The target is a 2EXR domain-containing protein from Leotiomycetes, possibly just one domain of it: MFTVFPNLPSELRIKIWQQACYPRTVTLTYTSSTSSFTSSTPPPTLLSVTHESRDEALRIYTLSFGTTSQSPRTYFNPLLDTLYLPRHQEMGYDETLRDFRQLVQDPTGLLNQVRYVAIDHVNVDVKRPWESYNKAVFLRSFKHLDEIALILNADGTGAGDISPLSPTKTTQVKKASQGKLIFEELLIDPERLLKIWYYFRQSFMIEERVLEDVCRDSGREYEAFELPTVRILAKGFEDVAAANAFANGLKAGNHMQAALDMMRS

The starting nanobody, numbered sequentially along the chain: QVQLQESGGGLVQPGGSLRLSCAASGSIISNYRAGWYRQPPGKQREWVATIKPSGKTYYADSVKGRFAISRDNAKNTVYLQMNDLKPEDTAVYYCNAPDRNRESWGQGTQVTVSS

Computed backbone of the complex, before any changes:
Amino acid sequence: MFTVFPNLPSELRIKIWQQACYPRTVTLTYTSSTSSFTSSTPPPTLLSVTHESRDEALRIYTLSFGTTSQSPRTYFNPLLDTLYLPRHQEMGYDETLRDFRQLVQDPTGLLNQVRYVAIDHVNVDVKRPWESYNKAVFLRSFKHLDEIALILNADGTGAGDISPLSPTKTTQVKKASQGKLIFEELLIDPERLLKIWYYFRQSFMIEERVLEDVCRDSGREYEAFELPTVRILAKGFEDVAAANAFANGLKAGNHMQAALDMMRS
Amino acid sequence: QVQLQESGGGLVQPGGSLRLSCAASGSIISNYRAGWYRQPPGKQREWVATIKPSGKTYYADSVKGRFAISRDNAKNTVYLQMNDLKPEDTAVYYCNAPDRNRESWGQGTQVTVSS
């Protein structure tokens, strides 16, 4: 945006626009009364800077997540963006998550390109019936995932056996609903991270076996699903995340990294 | 950051074959999920094929069975073998290898299939 920018060769200007397309977390919510997906995530800023930046952004971001009832309205970059579907506070992950693939109109095959998906971790003591099944079916909507992020609730709601840092995080989490959503490494015992990872993997394998049995009994072909790398991250906002990342670097770096490396393999 | 350069495009008759190359520098390409995209005249860029670090490959339905993505680690190069080419395969072909935080694209190579 400097006085020399307009004088650059167009190829260099295009590369600058491409570098400005940072990874985003795109939060997607389904509303049954309108049979539509919407997002509270702002559209990419490049769409409104210049004509040139908009043209480049439209090559990168695709309007996505339409239904038979509503045109697609959410810009998404399947190469870098993380698709996040938050858990309903009271109803958990219900049948709308299970039915995601049927609800989304995907004429361009975007779901096959999605690399990163995030879903909330659900503690055993608050898990609702069929919630693990609904998650497993939902994840099968994406054939080529590189990563699944399990999101721990920083204020402790729904996260049960994960204690985030101090009680002061509860206050900041309330304010953080106003900030930019980010997902950060947690300052917690690596043994707790491995336990969460293990229970997720075991729950997923159980649900895949159920799906295989259903397919066999109905004469449908079962396609195995390759579980990608699973990361465990905290939902937070910039102020809380910075404090946590700094504290993590001072206290738990080696043990935290070893646990994370094990979960990635 | 990896730097990418495509080559191997050209003019070919329907039913013919071409092999596109994507030479990487600045990083080892086998550490990346690498892919091929294409932009037909007047259309949006569309996904063609992907190869993961594990070596697993994936293809768009429109090219499955005709195209093959591969990698030569010694040459730090990704390939797209295109067989049984059709006029609708006419496009500028782009190689990419985005990491978690950044897109990395080549400059493109023109493939024209004339009837």

All structures and outcomes here are computed predictions, with no measured affinities behind them.

## Step 1: K52L

The binder's K52, in CDR2, forms a salt bridge with D146 in a target loop. With K52L, the design comes out far behind the parent sequence in the prediction. No reliable bound pose emerges, probably because leucine leaves the aspartate without this charged partner.

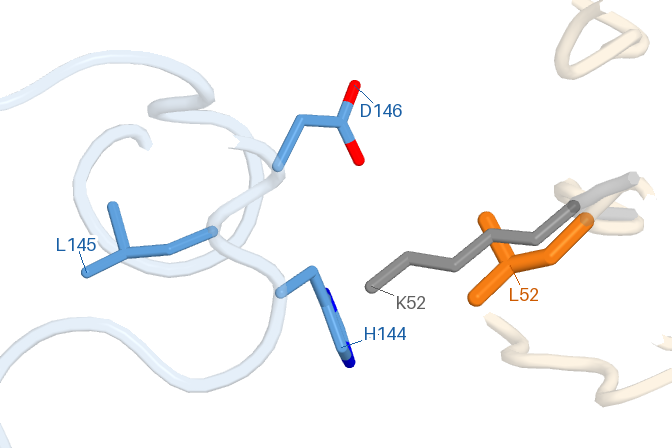
K52L beside target H144, L145 and D146, with the old side chain gray, the new one orange and target residues blue. Throughout, dashed lines are the polar contacts of just the one model drawn; some don't hold up in repeat predictions, and the text doesn't count them.

## Step 2: K52N, N96Y, N101H

K52N replaces the same lysine, while N96Y and N101H alter CDR3 residues that only graze the target, at L79 and at P23 and L80 respectively. The prediction puts this variant far behind, without a settled pose. Asparagine is polar but short and neutral, so the lost salt bridge could suffice, although the CDR3 substitutions may contribute.

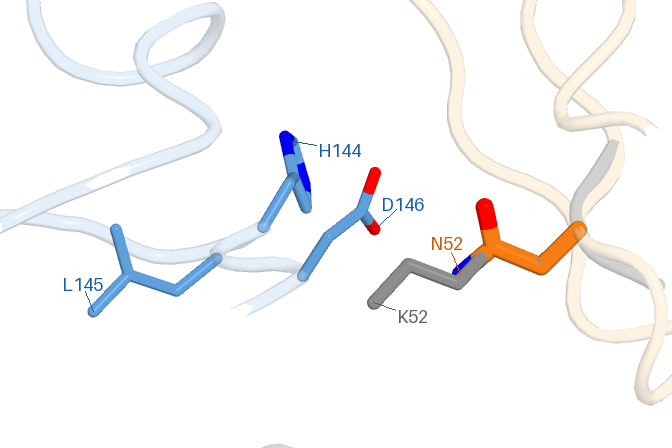
K52N near target H144, L145 and D146.

## Step 3: K52R

K52R keeps a positive charge opposite target D146. It comes out far behind in the prediction, with no dependable placement on the target. Charge alone is evidently insufficient. Lysine's compact amino group may fit where arginine's broad, flat guanidinium cannot.

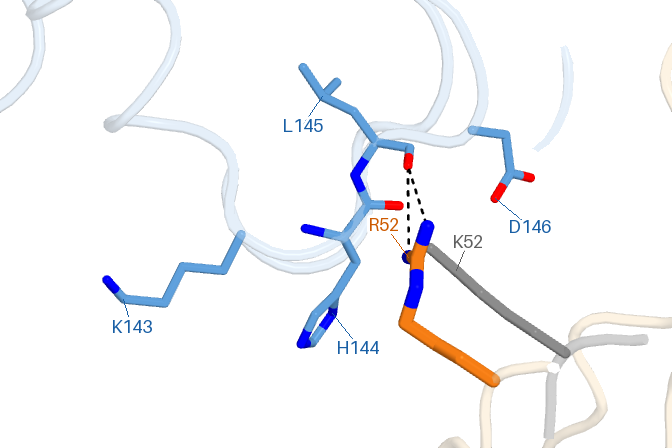
K52R with target K143, H144, L145 and D146.

## Step 4: K52Y, N101F, E103P

K52Y and N101F put aromatic rings at the D146 salt bridge and the light P23/L80 contact. E103P replaces a CDR3 glutamate that hydrogen-bonds to target N77 and rests against I60 and L80. Together they fall far behind in the prediction, and the pose is uncertain. Two polar interactions are given up and proline constrains the backbone, so there are several possible causes.

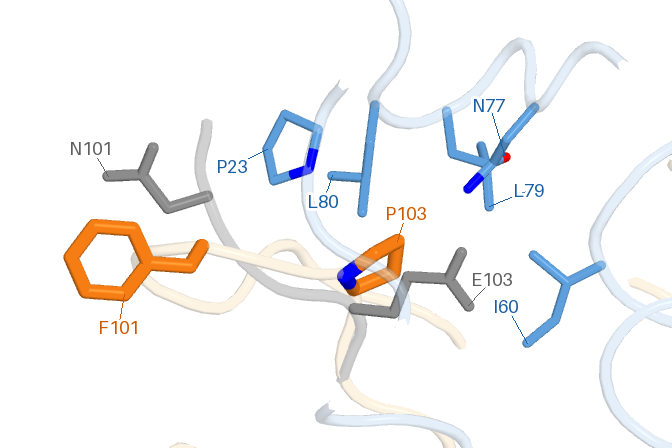
E103P and N101F among target P23, I60, N77, L79 and L80.

## Step 5: R100L

In CDR3, R100 forms a salt bridge with target E147, lies against Y116 and hydrogen-bonds to the backbone of L80, though it also sits near the positive R231. R100L lands far behind in the prediction and yields no convincing complex. Leucine can make neither polar interaction, and these apparently outweigh any repulsion from R231.

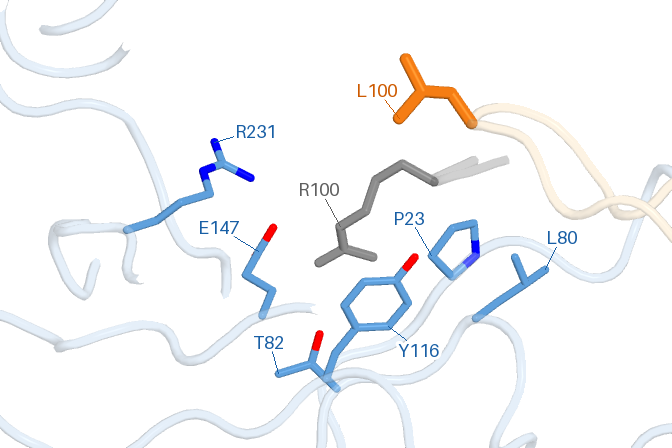
R100L with target L80, Y116, E147 and R231.

## Step 6: R33L, K52R, R100G

R33L replaces a CDR1 arginine that pairs with target D146, hydrogen-bonds to the H144 backbone and lies against R115 despite their shared charge. K52R and R100G change the other partner of D146 and the partner of E147. This combination comes out far behind in the prediction, with no trustworthy pose. Since K52R does that alone, we learn little about R33 itself.

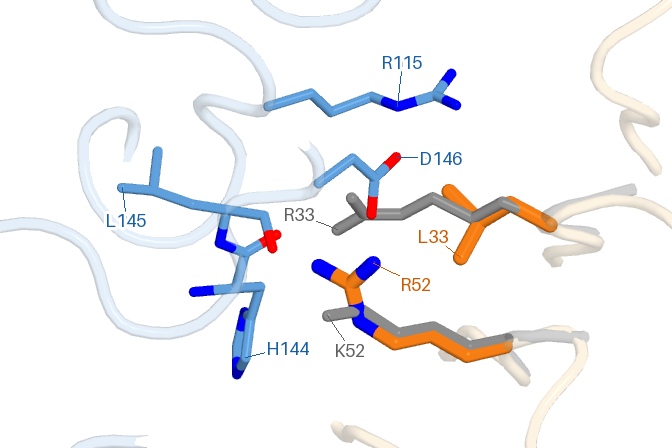
R33L and K52R beside target R115, H144, L145 and D146.

## Step 7: P98E

The binder's P98, in CDR3, sits against target L79. The prediction leaves P98E far behind the parent sequence, without a defined binding mode. Target R115 is nearby, but a long, charged side chain probably fits poorly next to the leucine.

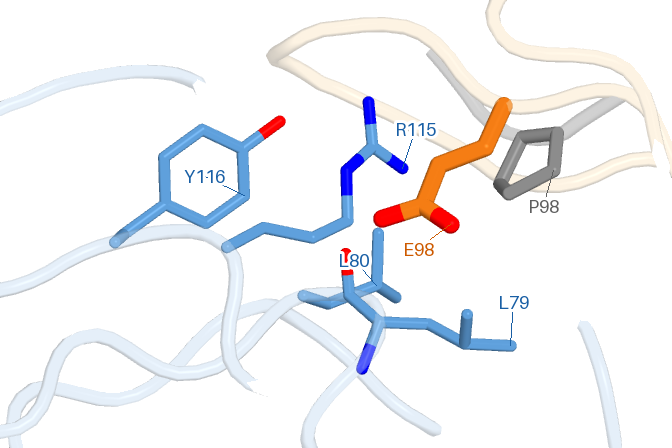
P98E near target L79, L80, R115 and Y116.

## Step 8: S54N, P98S, R102S

S54N changes a CDR2 residue with no consistent target contact, P98S replaces the proline against L79, and R102S shortens a CDR3 residue that brushes target Q19 and L80. The trio comes out ahead in the prediction and becomes the parent sequence.

S98 now hydrogen-bonds to target R115, S102 just grazes L80, and N54 still has no regular partner. The new bond or a less constrained CDR3 might help, but the gain cannot be assigned to one substitution.

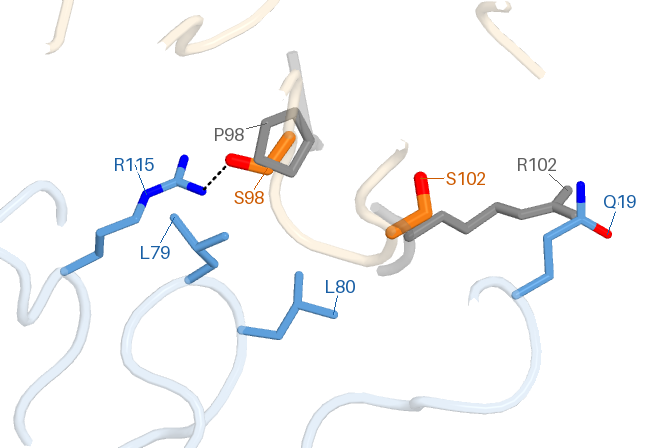
P98S and R102S with target Q19, L79, L80 and R115.

## Step 9: S98W, D99S, E103N

S98W replaces the serine bonded to target R115. D99S alters a residue lightly touching L79, L80, R115 and Y116, and E103N shortens the glutamate that bonds to N77 and leans on L79 and L80. In the prediction the result is far behind, with no reliable pose. Tryptophan may be too bulky here, though CDR3 also loses two negative charges.

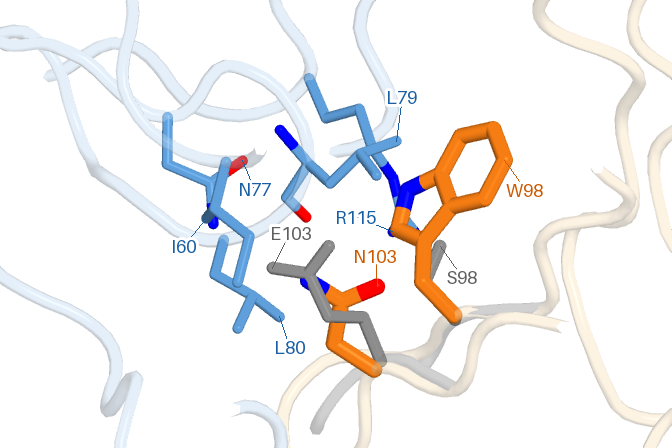
E103N and S98W among target I60, N77, L79, L80 and R115.

## Step 10: Y58V, S98E, S102L

Y58V removes a CDR2 ring lying against target H144. S98E changes the partner of R115, and S102L the marginal L80 contact. The variant trails far behind in the prediction and finds no settled pose. Glutamate at 98 is a suspect after step 7, and valine's short reach toward H144 may add to the problem.

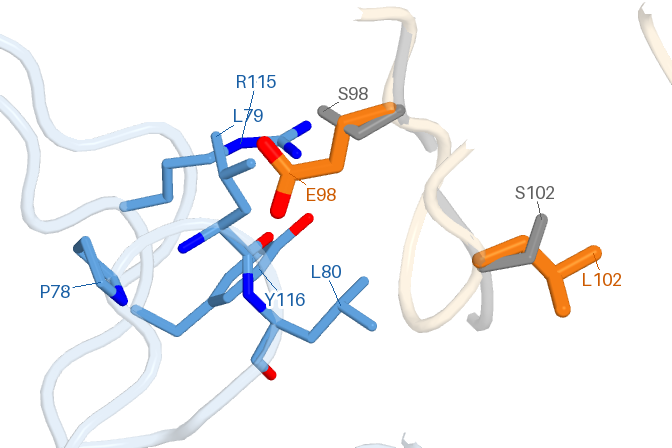
S98E and S102L near target L79, L80, R115 and Y116.

## Step 11: R33S, N96K, S102D

R33S removes the arginine engaging target D146, H144 and R115, while N96K and S102D add charges at faint contacts with L79 and L80. These come out far behind in the prediction, and placement is again uncertain. Losing the arginine's interactions is a plausible cause, as is putting charges beside leucines.

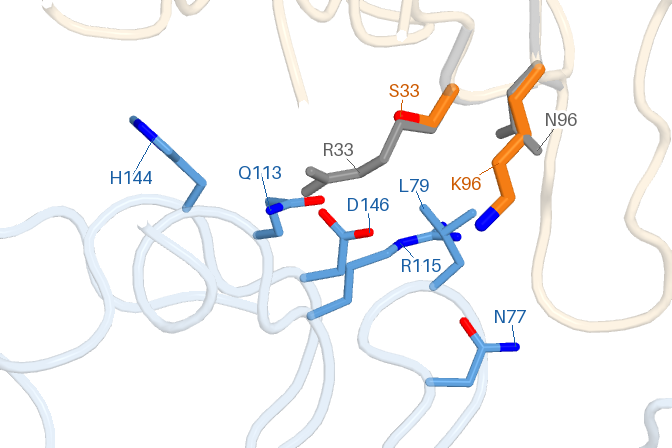
R33S and N96K with target L79, R115, H144 and D146.

## Step 12: N96Y, S98T, R100Q

N96Y enlarges a residue skimming target L79, and S98T adds a methyl to the partner of R115. R100Q replaces the arginine on E147 and Y116, which in this parent also hydrogen-bonds to target T82. The prediction places the set far behind, with no credible complex. Glutamine cannot form the salt bridge, which fits step 5, but crowding at 96 or 98 is also possible.

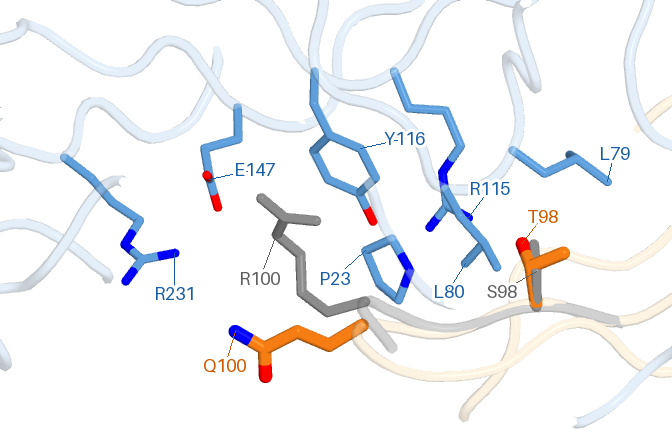
R100Q and S98T beside target L79, R115, Y116 and E147.

## Step 13: Y58F

Y58F removes only the hydroxyl from the ring against target H144. It comes out ahead in the prediction and is carried forward.

F58 keeps that contact. Elsewhere, the backbone of binder D99 gains a hydrogen bond to target R115, while framework Q39 loses its bond to target R59 and framework W105 leaves L79. The ring seems to be what H144 needs, and dropping the hydroxyl may let the nanobody settle a little differently.

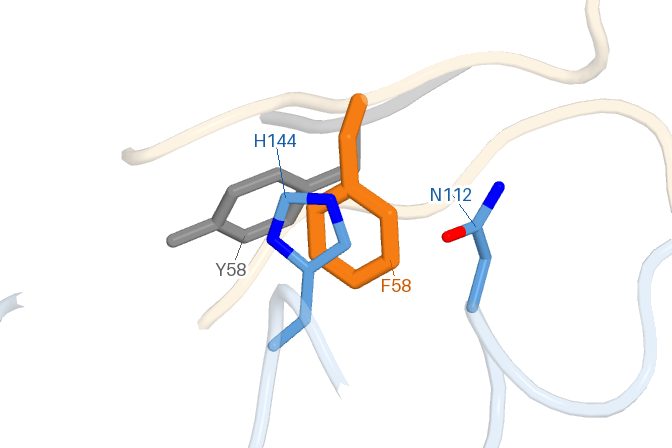
Y58F beside target N112 and H144.

## Step 14: F58M, S98P, R100K

F58M swaps the ring on target H144 for a flexible chain, S98P restores proline in place of the R115 hydrogen bond, and R100K changes the residue on E147 and Y116. The design ends up far behind in the prediction.

M58 still touches H144, P98 rests on L79 and R115, and binder W105 returns to L79. K100 keeps the E147 salt bridge and stays near R231, but loses Y116. Arginine's flat surface may matter against that tyrosine, although the other substitutions could share the cost.

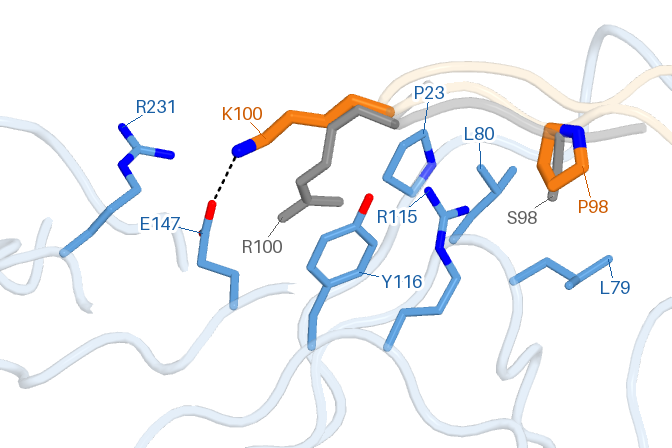
R100K and S98P with target L79, R115, Y116, E147 and R231.

## Step 15: S98A

S98A removes the hydroxyl that bonds to target R115. The prediction puts it ahead, making it the new parent sequence.

A98 lies against target L79, so the serine's hydrogen bond is dispensable. A methyl group probably offers a nonpolar contact without the bulk of larger residues or the backbone restriction of proline.

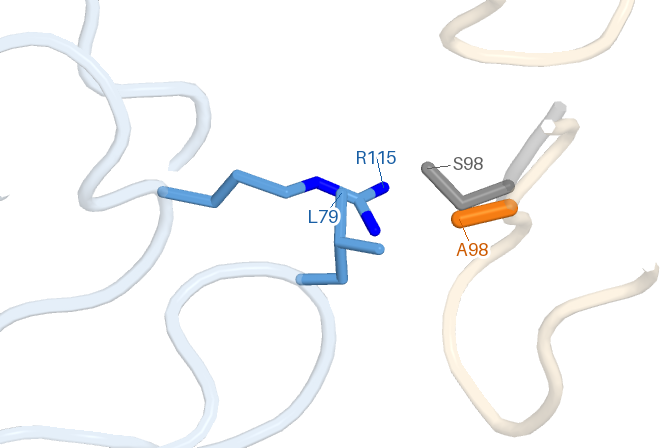
S98A with target L79 and R115.

## Step 16: F58Y

F58Y returns the hydroxyl to the ring against target H144. This comes out far behind in the prediction, so the parent sequence keeps phenylalanine.

Y58 still lies against H144. The direction agrees with step 13, perhaps because the hydroxyl lacks a good partner, but the contacts do not explain so large a drop.

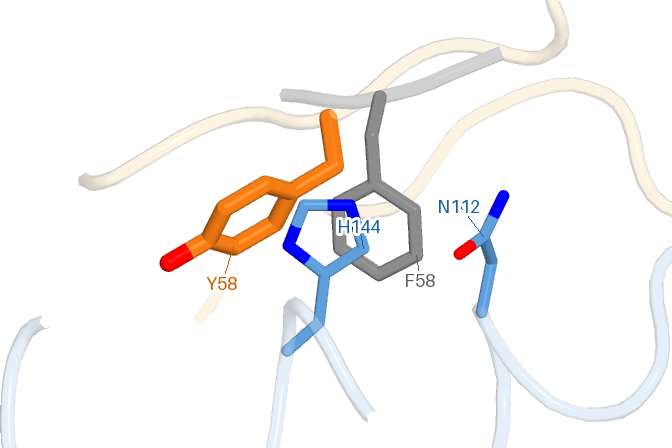
F58Y beside target N112 and H144.

## What this target wants

The best design comes from step 15 and carries S54N, Y58F, P98A and R102S. It comes out far ahead of the starting nanobody in the prediction, with a confidently modelled interface.

Its sequence: QVQLQESGGGLVQPGGSLRLSCAASGSIISNYRAGWYRQPPGKQREWVATIKPNGKTFYADSVKGRFAISRDNAKNTVYLQMNDLKPEDTAVYYCNAADRNSESWGQGTQVTVSS

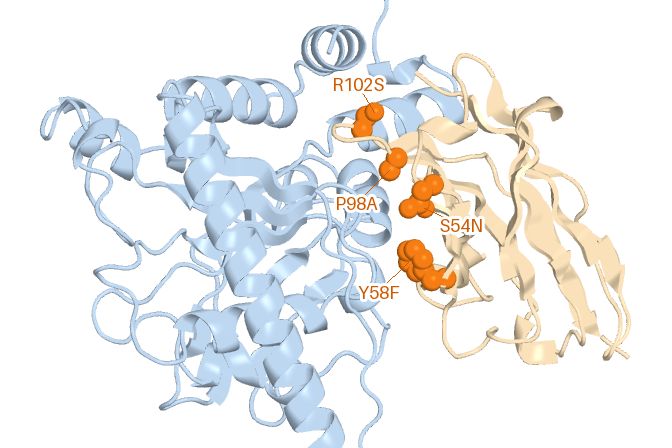
The final complex, with the target pale blue, the binder pale orange and side chains that differ from the start as orange spheres.

The predictions favor specific positive side chains opposite the target's acidic residues. Binder K52 pairs with D146 and bonds to the L145 backbone, and neither leucine nor arginine can replace it. R100 pairs with E147 while covering Y116. Binder R33 also engages D146, though it is never changed alone, and the untested K56 pairs with target E226.

Among the nonpolar contacts, the predictions prefer phenylalanine at binder position 58 against target H144 and a small alanine at 98 against L79. The binder's D99 backbone bonds to target R115, E103 engages N77 and L80, and framework R45 and W47 rest on R59 and Q113. N54 and S102 have no demonstrated benefit of their own.

The predictions argue against neutralizing the salt bridges, putting glutamate at 98 or restoring the hydroxyl at 58. Bulky residues at 98 also look unpromising, though that evidence comes from combined substitutions.